Substitutions in an antibody Fv against a DUF2188 domain-containing protein

Target, a DUF2188 domain-containing protein or one domain of it: MSIRSLAKNLPADPDKAGWVLGWGVLRDRYPWHFVDVFADQTTARAEAQRRGAGYVVEFGSHRLGSDEFVCGVTPPEG

Starting Fv (chains H: and L:, each numbered sequentially; unprefixed residues are the target's): VH: QVQLQESGAEVMKPGASVKISCKATGYLSKKDSFEWVKQRPGHGLEWIGEIAYRSGRAYYNEKFKGKATFTADTSSNTAYMQLSSLTSEDSAVYYCARYSDDDIYWGQGTTLTVSS VL: DIELTQSPATLSVTPGDSVSLSCRASQSVGSNLHWYQQKSHESPRLLIKYASTLDSGIPSRFSGSGSGTDFTLSINSVETEDFGMYFCQQVGGEEPTFGGGTKLEIK

This is the structural model for those sequences.
């Protein structure tokens, strides 16, 4: 299930206008690419596992309408 | 200009360990990985594995699990490969390569000779 | 592992000839295939990325085509500097692999 159609409903990134915060799935090895962003970590982890080795989950910021994702944002607790 | 610099040639005895460095110039991002490749005369190019530079996650060719260990030092833009329990089969030229989005750069190669 | 079979193993040509080098994958890799040139005592040099995209600074006489399992590197009007080894590399599978290479040599 892709979250991109719901990405605008994710919490806004307070530091980047037009960006939202969520659990990104990305390929962490060459060739690198962003897959999708999810509201919850469990769903993101399931998608990464389905895709296999080299796919990981990172919490971060996603630019709406793009395939951009910036890792390294501290996730909210809970 | 130089993008990747590997450490110098090594002559080692069987059973020893060696650590090869690969220093990159410029900015490295989450999309950068260091690839390690072995080349012996008559054997072509053999992928050893890679390390995702920022995360430090390493991925190994099954043939080299237990032989090669990768690390990265983000403060110095340097990746390392350690080869353990050396045998004559480990004598080769070892390349590092920096793979990112549309850019691929290769180091100059490190020649390793393992002889008794 | 995805095996790459390059053919021919050796190709002897005269400067000015046009040539095609084949790389066949044991499974589909989509367009996730790169071509390299390697001259004696040098590192590999990237020529073509993602099957058909010419790398920056590579002469336009080089071109790549194909997708899935069958890939071709073409050199239009070979020059003396083009002699050497050519390798394909797939990056579409679980582990990247290289082909065995094609030696392009002067006739």
């Amino acid at each position: 299930m892709s979250i991109r159609s719901l990405a605008k409903n994710l919490p806004a990134d307070p530091d980047k206008a037009g960006w939202v915060l969520g659990w990104g799935v990305l390929r962490d090895r060459y060739p690198w690419h962003f897959v999708d962003v999810f509201a919850d970590q469990t769903t993101a982890r399931a998608e990464a596992q389905r895709r296999g080795a080299g796919y990981v989950v990172e919490f971060g910021s996603h630019r709406l309408g793009s395939d951009e994702f910036v890792c390294g944002v501290t996730p909210p607790e809970g | 200009q130089v993008q990747l610099q590997e450490s110098g040639a090594e002559v080692m005895k069987p059973g020893a360990s060696v650590k090869i460095s690969c220093k990159a110039t410029g900015y490295l991002s989450k999309k950068d990985s260091f690839e390690w490749v072995k080349q012996r005369p008559g054997h072509g190019l053999e992928w050893i594995g890679e390390i995702a530079y920022r995360s430090g996650r390493a991925y190994y060719n099954e043939k080299f699990k237990g032989k090669a260990t990768f690390t990265a030092d983000t403060s110095s833009n340097t990746a390392y490969m350690q080869l353990s329990s050396l045998t004559s089969e480990d004598s080769a030229v070892y390349y590092c390569a920096r793979y990112s989005d549309d850019d691929i750069y290769w180091g100059q190669g490190t020649t390793l000779t393992v002889s008794s | 592992d995805i095996e790459l079979t390059q053919s021919p193993a050796t190709l002897s040509v005269t400067p000015g000839d046009s040539v095609s080098l084949s790389c066949r994958a044991s499974q589909s890799v989509g367009s996730n295939l790169h071509w390299y040139q390697q001259k004696s005592h040098e590192s590999p040099r990237l020529l073509i990325k993602y099957a058909s995209t010419l790398d920056s600074g590579i002469p336009s006489r080089f071109s790549g085509s194909g997708s899935g399992t069958d890939f071709t590197l073409s050199i239009n009007s070979v020059e003396t500097e083009d002699f050497g080894m050519y390798f394909c590399q797939q990056v579409g599978g679980e582990e990247p692999t290289f082909g065995g290479g094609t030696k392009l040599e002067i006739k």

None of these binders has been made or tested, and every structure and binding effect is a prediction.

With H:Y99E/L:Y50K included, the binder is predicted to underperform the starting design, which serves as the reference. There, H:Tyr99 in CDR-H3 packs against Tyr30, on a target loop, and L:Tyr50 in CDR-L2 hydrogen-bonds to it. The candidate has no reliable pose, so its contacts are unknown. Charged side chains are plausibly poor replacements for the rings around this aromatic residue.

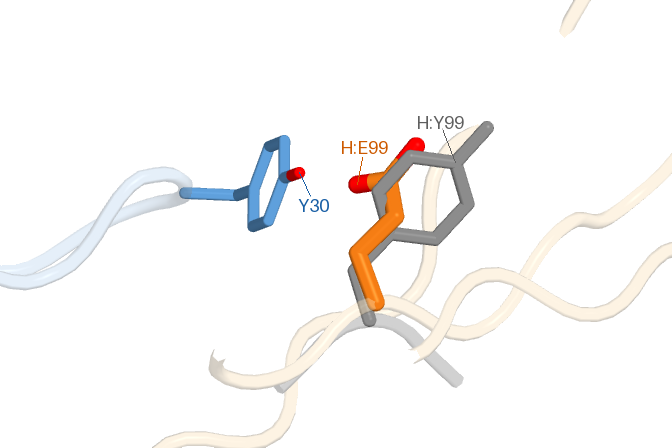
H:Y99E near Tyr30, with the old side chain gray, the new one orange and the target blue. Dashes in these pictures mark polar contacts in a single prediction; the text follows the consensus of the predictions, so the two can differ.

For the H:K30T/H:S33T variant, changed in CDR-H1, predicted affinity improves. H:Lys30 only grazes Cys71, whereas H:Thr30 packs against it. H:Ser33 hardly reaches Tyr30, whereas H:Thr33 rests on both Arg29 and Tyr30, probably helped by its extra methyl group. Either substitution could account for the gain, and both enter the reference.

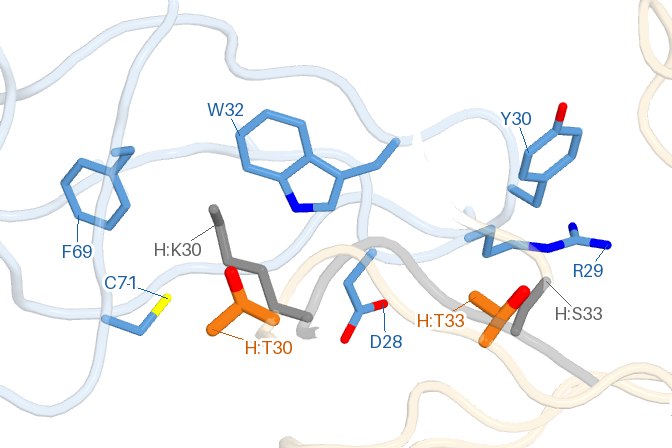
H:K30T/H:S33T with Asp28, Arg29, Tyr30, Trp32, Phe69 and Cys71.

In silico, the affinity of H:Y59D/H:Y99F declines relative to the reference. H:Tyr59 in CDR-H2 lies against Arg29 and Gly54, but the short aspartate scarcely reaches Arg29, despite its complementary charge. H:Phe99 still packs on Tyr30, so the missing ring at H:59 is the likelier cause. A new salt bridge from H:Lys31 to Asp67 and new packing of H:Arg57 on Asp28 do not compensate.

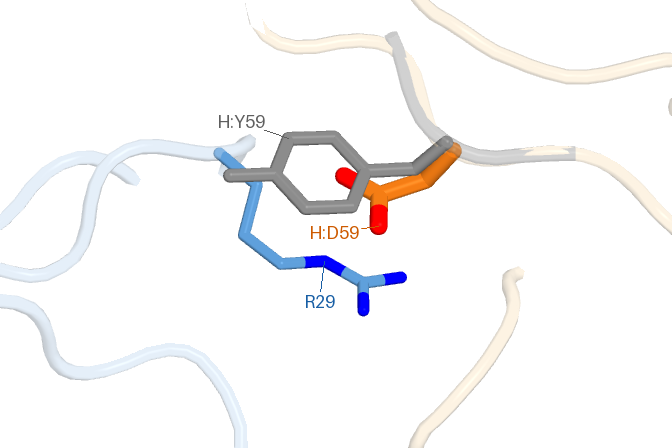
H:Y59D near Arg29, with the old binder laid onto the new pose.

Introducing H:Y99W/L:P96Y raises predicted affinity. H:Trp99 keeps the packing on Tyr30 with a larger ring. In CDR-L3, L:Pro96 has no lasting target contact, while L:Tyr96 packs on Arg29 and Tyr30 and hydrogen-bonds to Arg27, Arg29 and the Tyr30 backbone. Elsewhere, H:Lys31 pairs with Asp67 and L:Val91 loses Pro31. The contacts point toward the new tyrosine, though neither substitution is tried alone. This candidate becomes the reference.

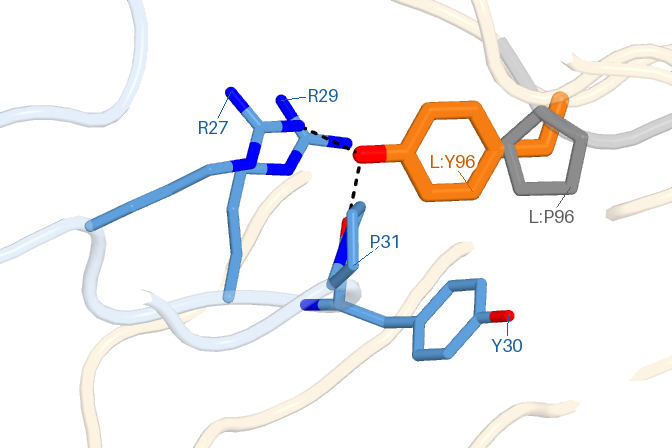
L:P96Y with Arg27, Arg29, Tyr30 and Pro31.

Introduced into the reference, H:T30I/L:Y50T produces no appreciable change in predicted binding. H:Thr30 by now only brushes Asp28, Trp32 and Phe69, while isoleucine settles against a hydrophobic patch of Leu26, Trp32, Phe69 and Cys71. L:Thr50, however, loses the tyrosine's hydrogen bond to Tyr30. A gain and a loss may be cancelling, and the reference stays.

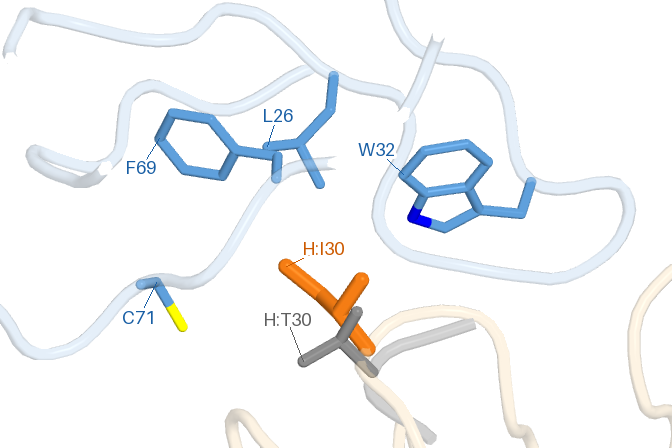
H:T30I with Leu26, Trp32, Phe69 and Cys71.

Next is H:K31Y/H:S55H. Predicted call: much weaker binding. In CDR-H1, H:Tyr31 keeps the lysine's packing on Trp32 but trades the Asp67 salt bridge for a hydrogen bond to the Phe69 backbone. In CDR-H2, H:His55 packs on Asp28 and Glu58 but lacks the serine's hydrogen bond to Asp28. Giving up these polar interactions with acidic residues may cost more than the new rings return.

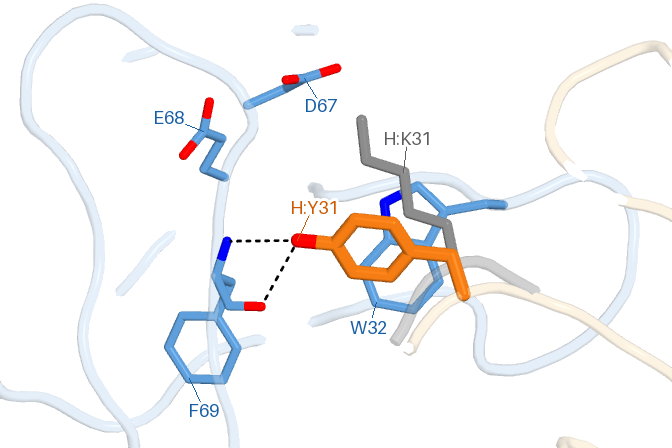
H:K31Y with Trp32, Asp67, Glu68 and Phe69.

With H:T33W/H:Y59L included, the binder is expected to fall far short of the reference. H:Thr33 normally sits against Arg29 and Tyr30, and H:Tyr59 against Arg29, but the candidate finds no dependable pose. Tryptophan may be too bulky for a site that threonine fills, and leucine lacks the flat face that tyrosine offers to arginine.

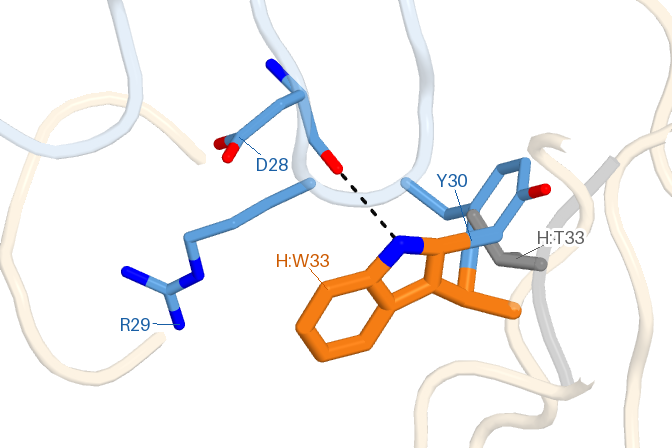
H:T33W with Asp28, Arg29 and Tyr30.

For the H:R57I/L:Y96F variant, predicted affinity declines. H:Arg57 in CDR-H2 forms salt bridges with Asp28 and Glu58 and packs on Val56, whereas isoleucine only skims Asp28 and Val56. L:Phe96 retains the packing on Arg29 and Tyr30 but, without a hydroxyl, loses the tyrosine's hydrogen bonds. Both substitutions remove polar interactions, and their costs cannot be separated.

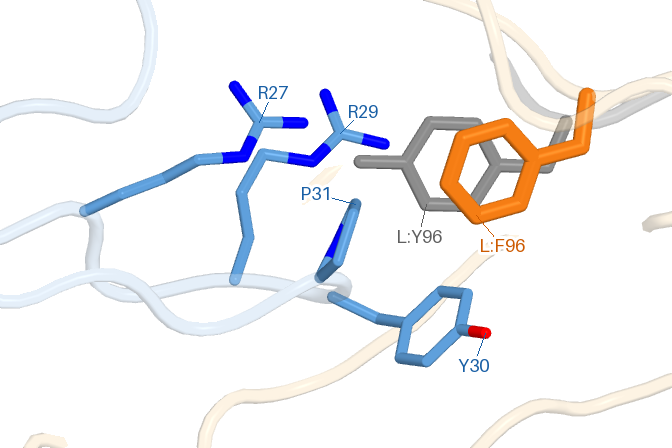
L:Y96F with Arg27, Arg29, Tyr30 and Pro31.

In silico, the affinity of H:S55G/L:H34L drops far below that of the reference. Glycine abandons the serine's hydrogen bond to Asp28, and in CDR-L1, leucine replaces the histidine's hydrogen bond to Tyr30 with simple packing. H:Tyr59 gains a hydrogen bond to Asp28 and L:Tyr50 packs on Tyr30, but H:Thr33 loses its packing on Tyr30, H:Glu50 its bond to that residue's backbone, and H:Ala52 its packing on Asp28. The original hydrogen bonds may help seat the whole loop.

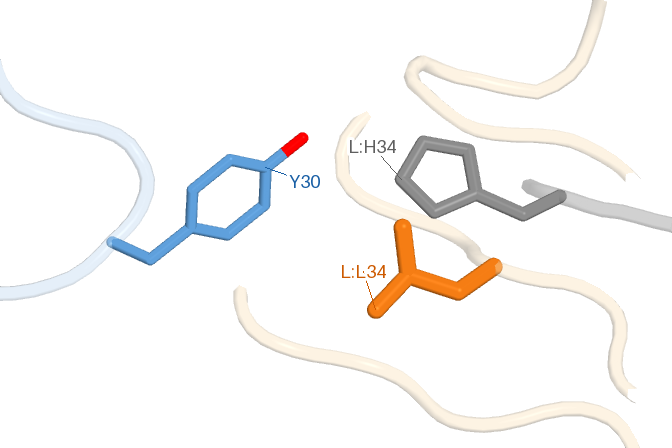
L:H34L beside Tyr30.

Introducing H:E35D/L:H34F sharply lowers predicted affinity. In the reference, H:Glu35 in CDR-H1 is at the edge of contact with Tyr30, and L:His34 hydrogen-bonds to it. No trustworthy pose emerges for the candidate. Phenylalanine, like leucine before it, cannot make the histidine's bond, which suggests a need for a polar group at L:34, although the shorter acid at H:35 may also contribute.

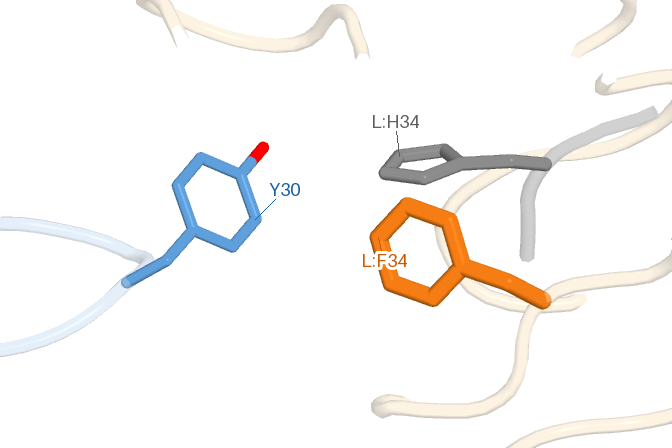
L:H34F beside Tyr30.

Introduced into the reference, H:R57Y/H:W99I produces a large loss in predicted binding. The substitutions remove the charge that pairs with Asp28 and Glu58 and the ring that lies against Tyr30, and the pose becomes too uncertain to read. As with glutamate earlier, a nonaromatic residue at H:99 accompanies an unresolved pose, though again with a second change present.

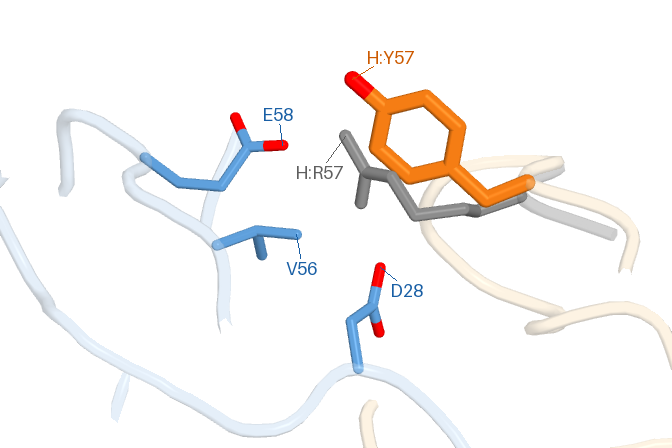
H:R57Y with Asp28, Val56 and Glu58, the variant laid onto the earlier design's pose.

Next is H:T30I/H:R57Y. Predicted call: reduced binding. H:Ile30 improves on threonine's glancing contacts by packing on Leu26, Trp32 and Cys71, and H:Tyr59 gains contact with Gly54. H:Tyr57 packs on Asp28 and Val56 but cannot form the arginine's salt bridges. Since H:Ile30 appeared earlier in a candidate that held level, the lost charge is the more likely cause.

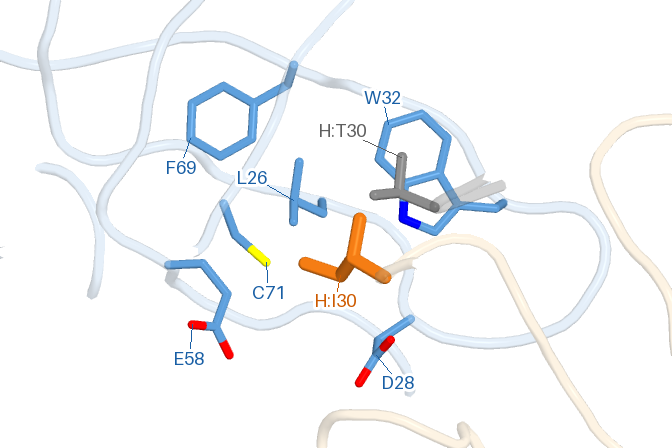
H:T30I with Leu26, Asp28, Trp32, Glu58, Phe69 and Cys71.

With H:R57Y/H:Y59L included, the binder is predicted to trail the reference by a wide margin. CDR-H2 gives up both the arginine that bridges Asp28 and Glu58 and the ring against Arg29, and no convincing pose remains. H:Tyr57 allowed a pose in the previous candidate, so losing H:Tyr59 probably adds to the damage.

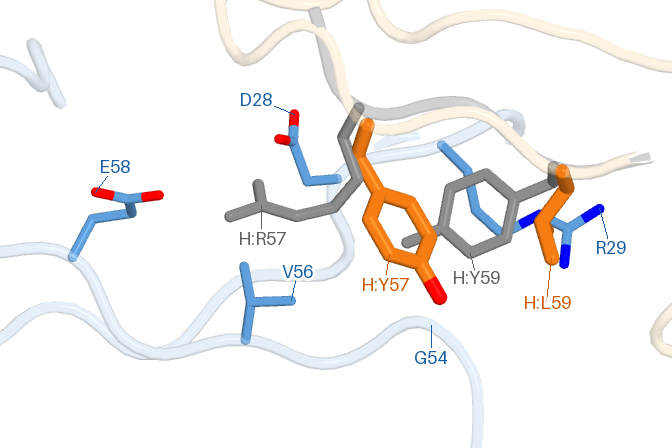
H:R57Y/H:Y59L with Asp28, Arg29, Gly54, Val56 and Glu58, the variant laid onto the earlier design's pose.

For the H:T30Q/H:D101E variant, predicted affinity improves. Where threonine makes only marginal contact, H:Gln30 packs on Trp32, Val70 and Cys71 and hydrogen-bonds to the backbone of Phe69 and Cys71. An amide can both donate and accept hydrogen bonds, which suits an exposed strand backbone. In CDR-H3, H:Asp101 has no steady contact and glutamate only just reaches Tyr30, so glutamine seems the main contributor. Both substitutions join the reference.

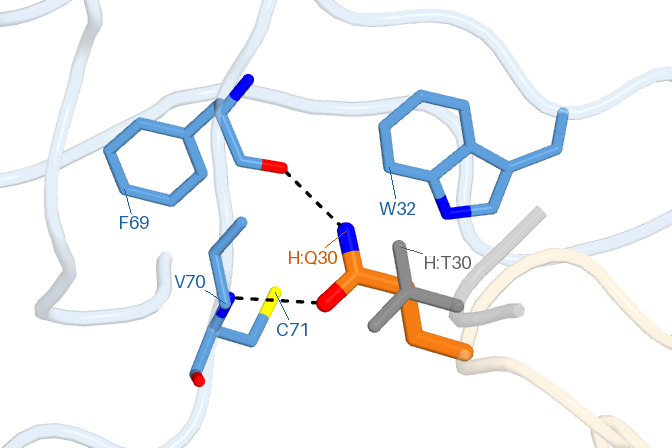
H:T30Q with Trp32, Phe69, Val70 and Cys71.

In silico, the affinity of L:G30D/L:S31N is on par with the reference. Neither CDR-L1 position holds a contact with the target before or after, which probably explains why the new side chains matter so little. They are not carried forward.

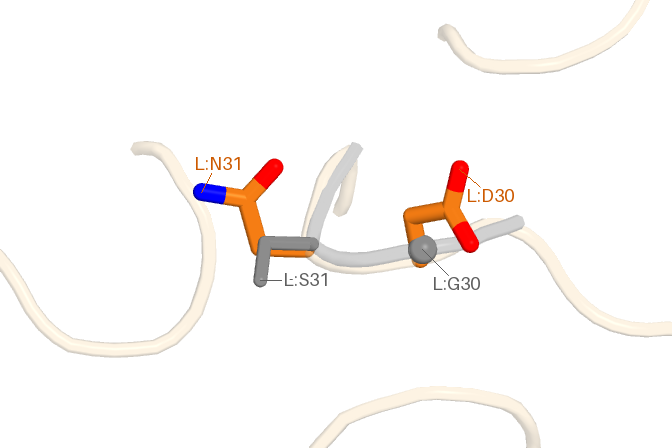
L:G30D/L:S31N, with no target residue close enough to be drawn.

Introducing H:T33S/H:R57P greatly lowers predicted affinity. Serine lacks the methyl group of the threonine that packs on Arg29 and Tyr30. Proline removes the arginine's salt bridges to Asp28 and Glu58 and may also distort CDR-H2. The candidate has no credible pose. The starting design had one with H:Ser33, making proline the stronger suspect.

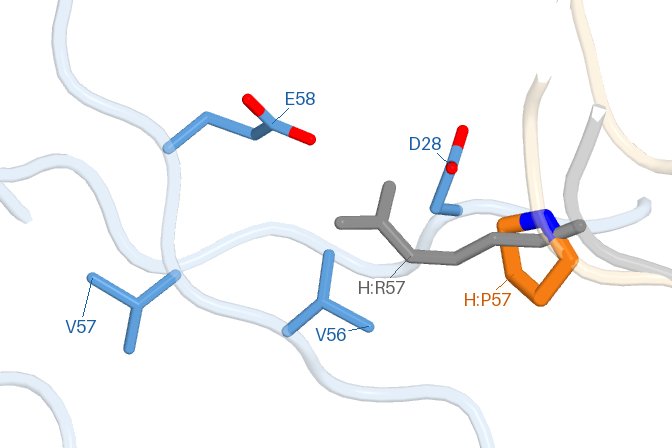
H:R57P with Asp28, Val56, Val57 and Glu58, the variant laid onto the earlier design's pose.

The best design overall carries H:K30Q/H:S33T/H:Y99W/H:D101E/L:P96Y. It is predicted to bind far better than the start, with moderate confidence in its modelled interface.

Final sequence: VH: QVQLQESGAEVMKPGASVKISCKATGYLSQKDTFEWVKQRPGHGLEWIGEIAYRSGRAYYNEKFKGKATFTADTSSNTAYMQLSSLTSEDSAVYYCARWSEDDIYWGQGTTLTVSS VL: DIELTQSPATLSVTPGDSVSLSCRASQSVGSNLHWYQQKSHESPRLLIKYASTLDSGIPSRFSGSGSGTDFTLSINSVETEDFGMYFCQQVGGEEYTFGGGTKLEIK

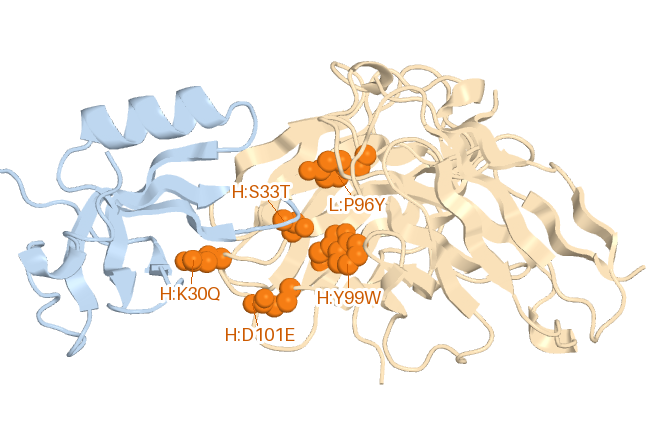
The whole final complex, with the target pale blue, the binder pale orange and side chains that differ from the start as orange spheres.

The predictions favor a binder that surrounds the target loop from Asp28 to Trp32, although the paired substitutions leave individual contributions inferred. Around Tyr30, they favor an aromatic ring at H:99, a compact threonine at H:33, and hydrogen-bonding partners at L:34 and L:50, the latter apparently more dispensable. Tyrosine at L:96 supplies both a ring for packing and a hydroxyl for bonding to Arg27, Arg29 and the Tyr30 backbone. Arg29 also meets the ring of H:Tyr59, the backbone of L:Glu94 and a salt bridge from H:Glu50, the last two never varied.

On the acidic side, the predictions favor arginine at H:57 for Asp28 and Glu58, and a small hydroxyl side chain at H:55 for Asp28. Near Trp32, they favor keeping H:Lys31 and placing glutamine at H:30 to bond with the backbone of Phe69 and Cys71. They disfavor removing the charge at H:57, losing the rings at H:59 or H:99, crowding H:33, and exchanging the polar groups at L:34 or L:96 for purely hydrophobic ones. Changes at L:30 and L:31, away from the target, appear to offer little.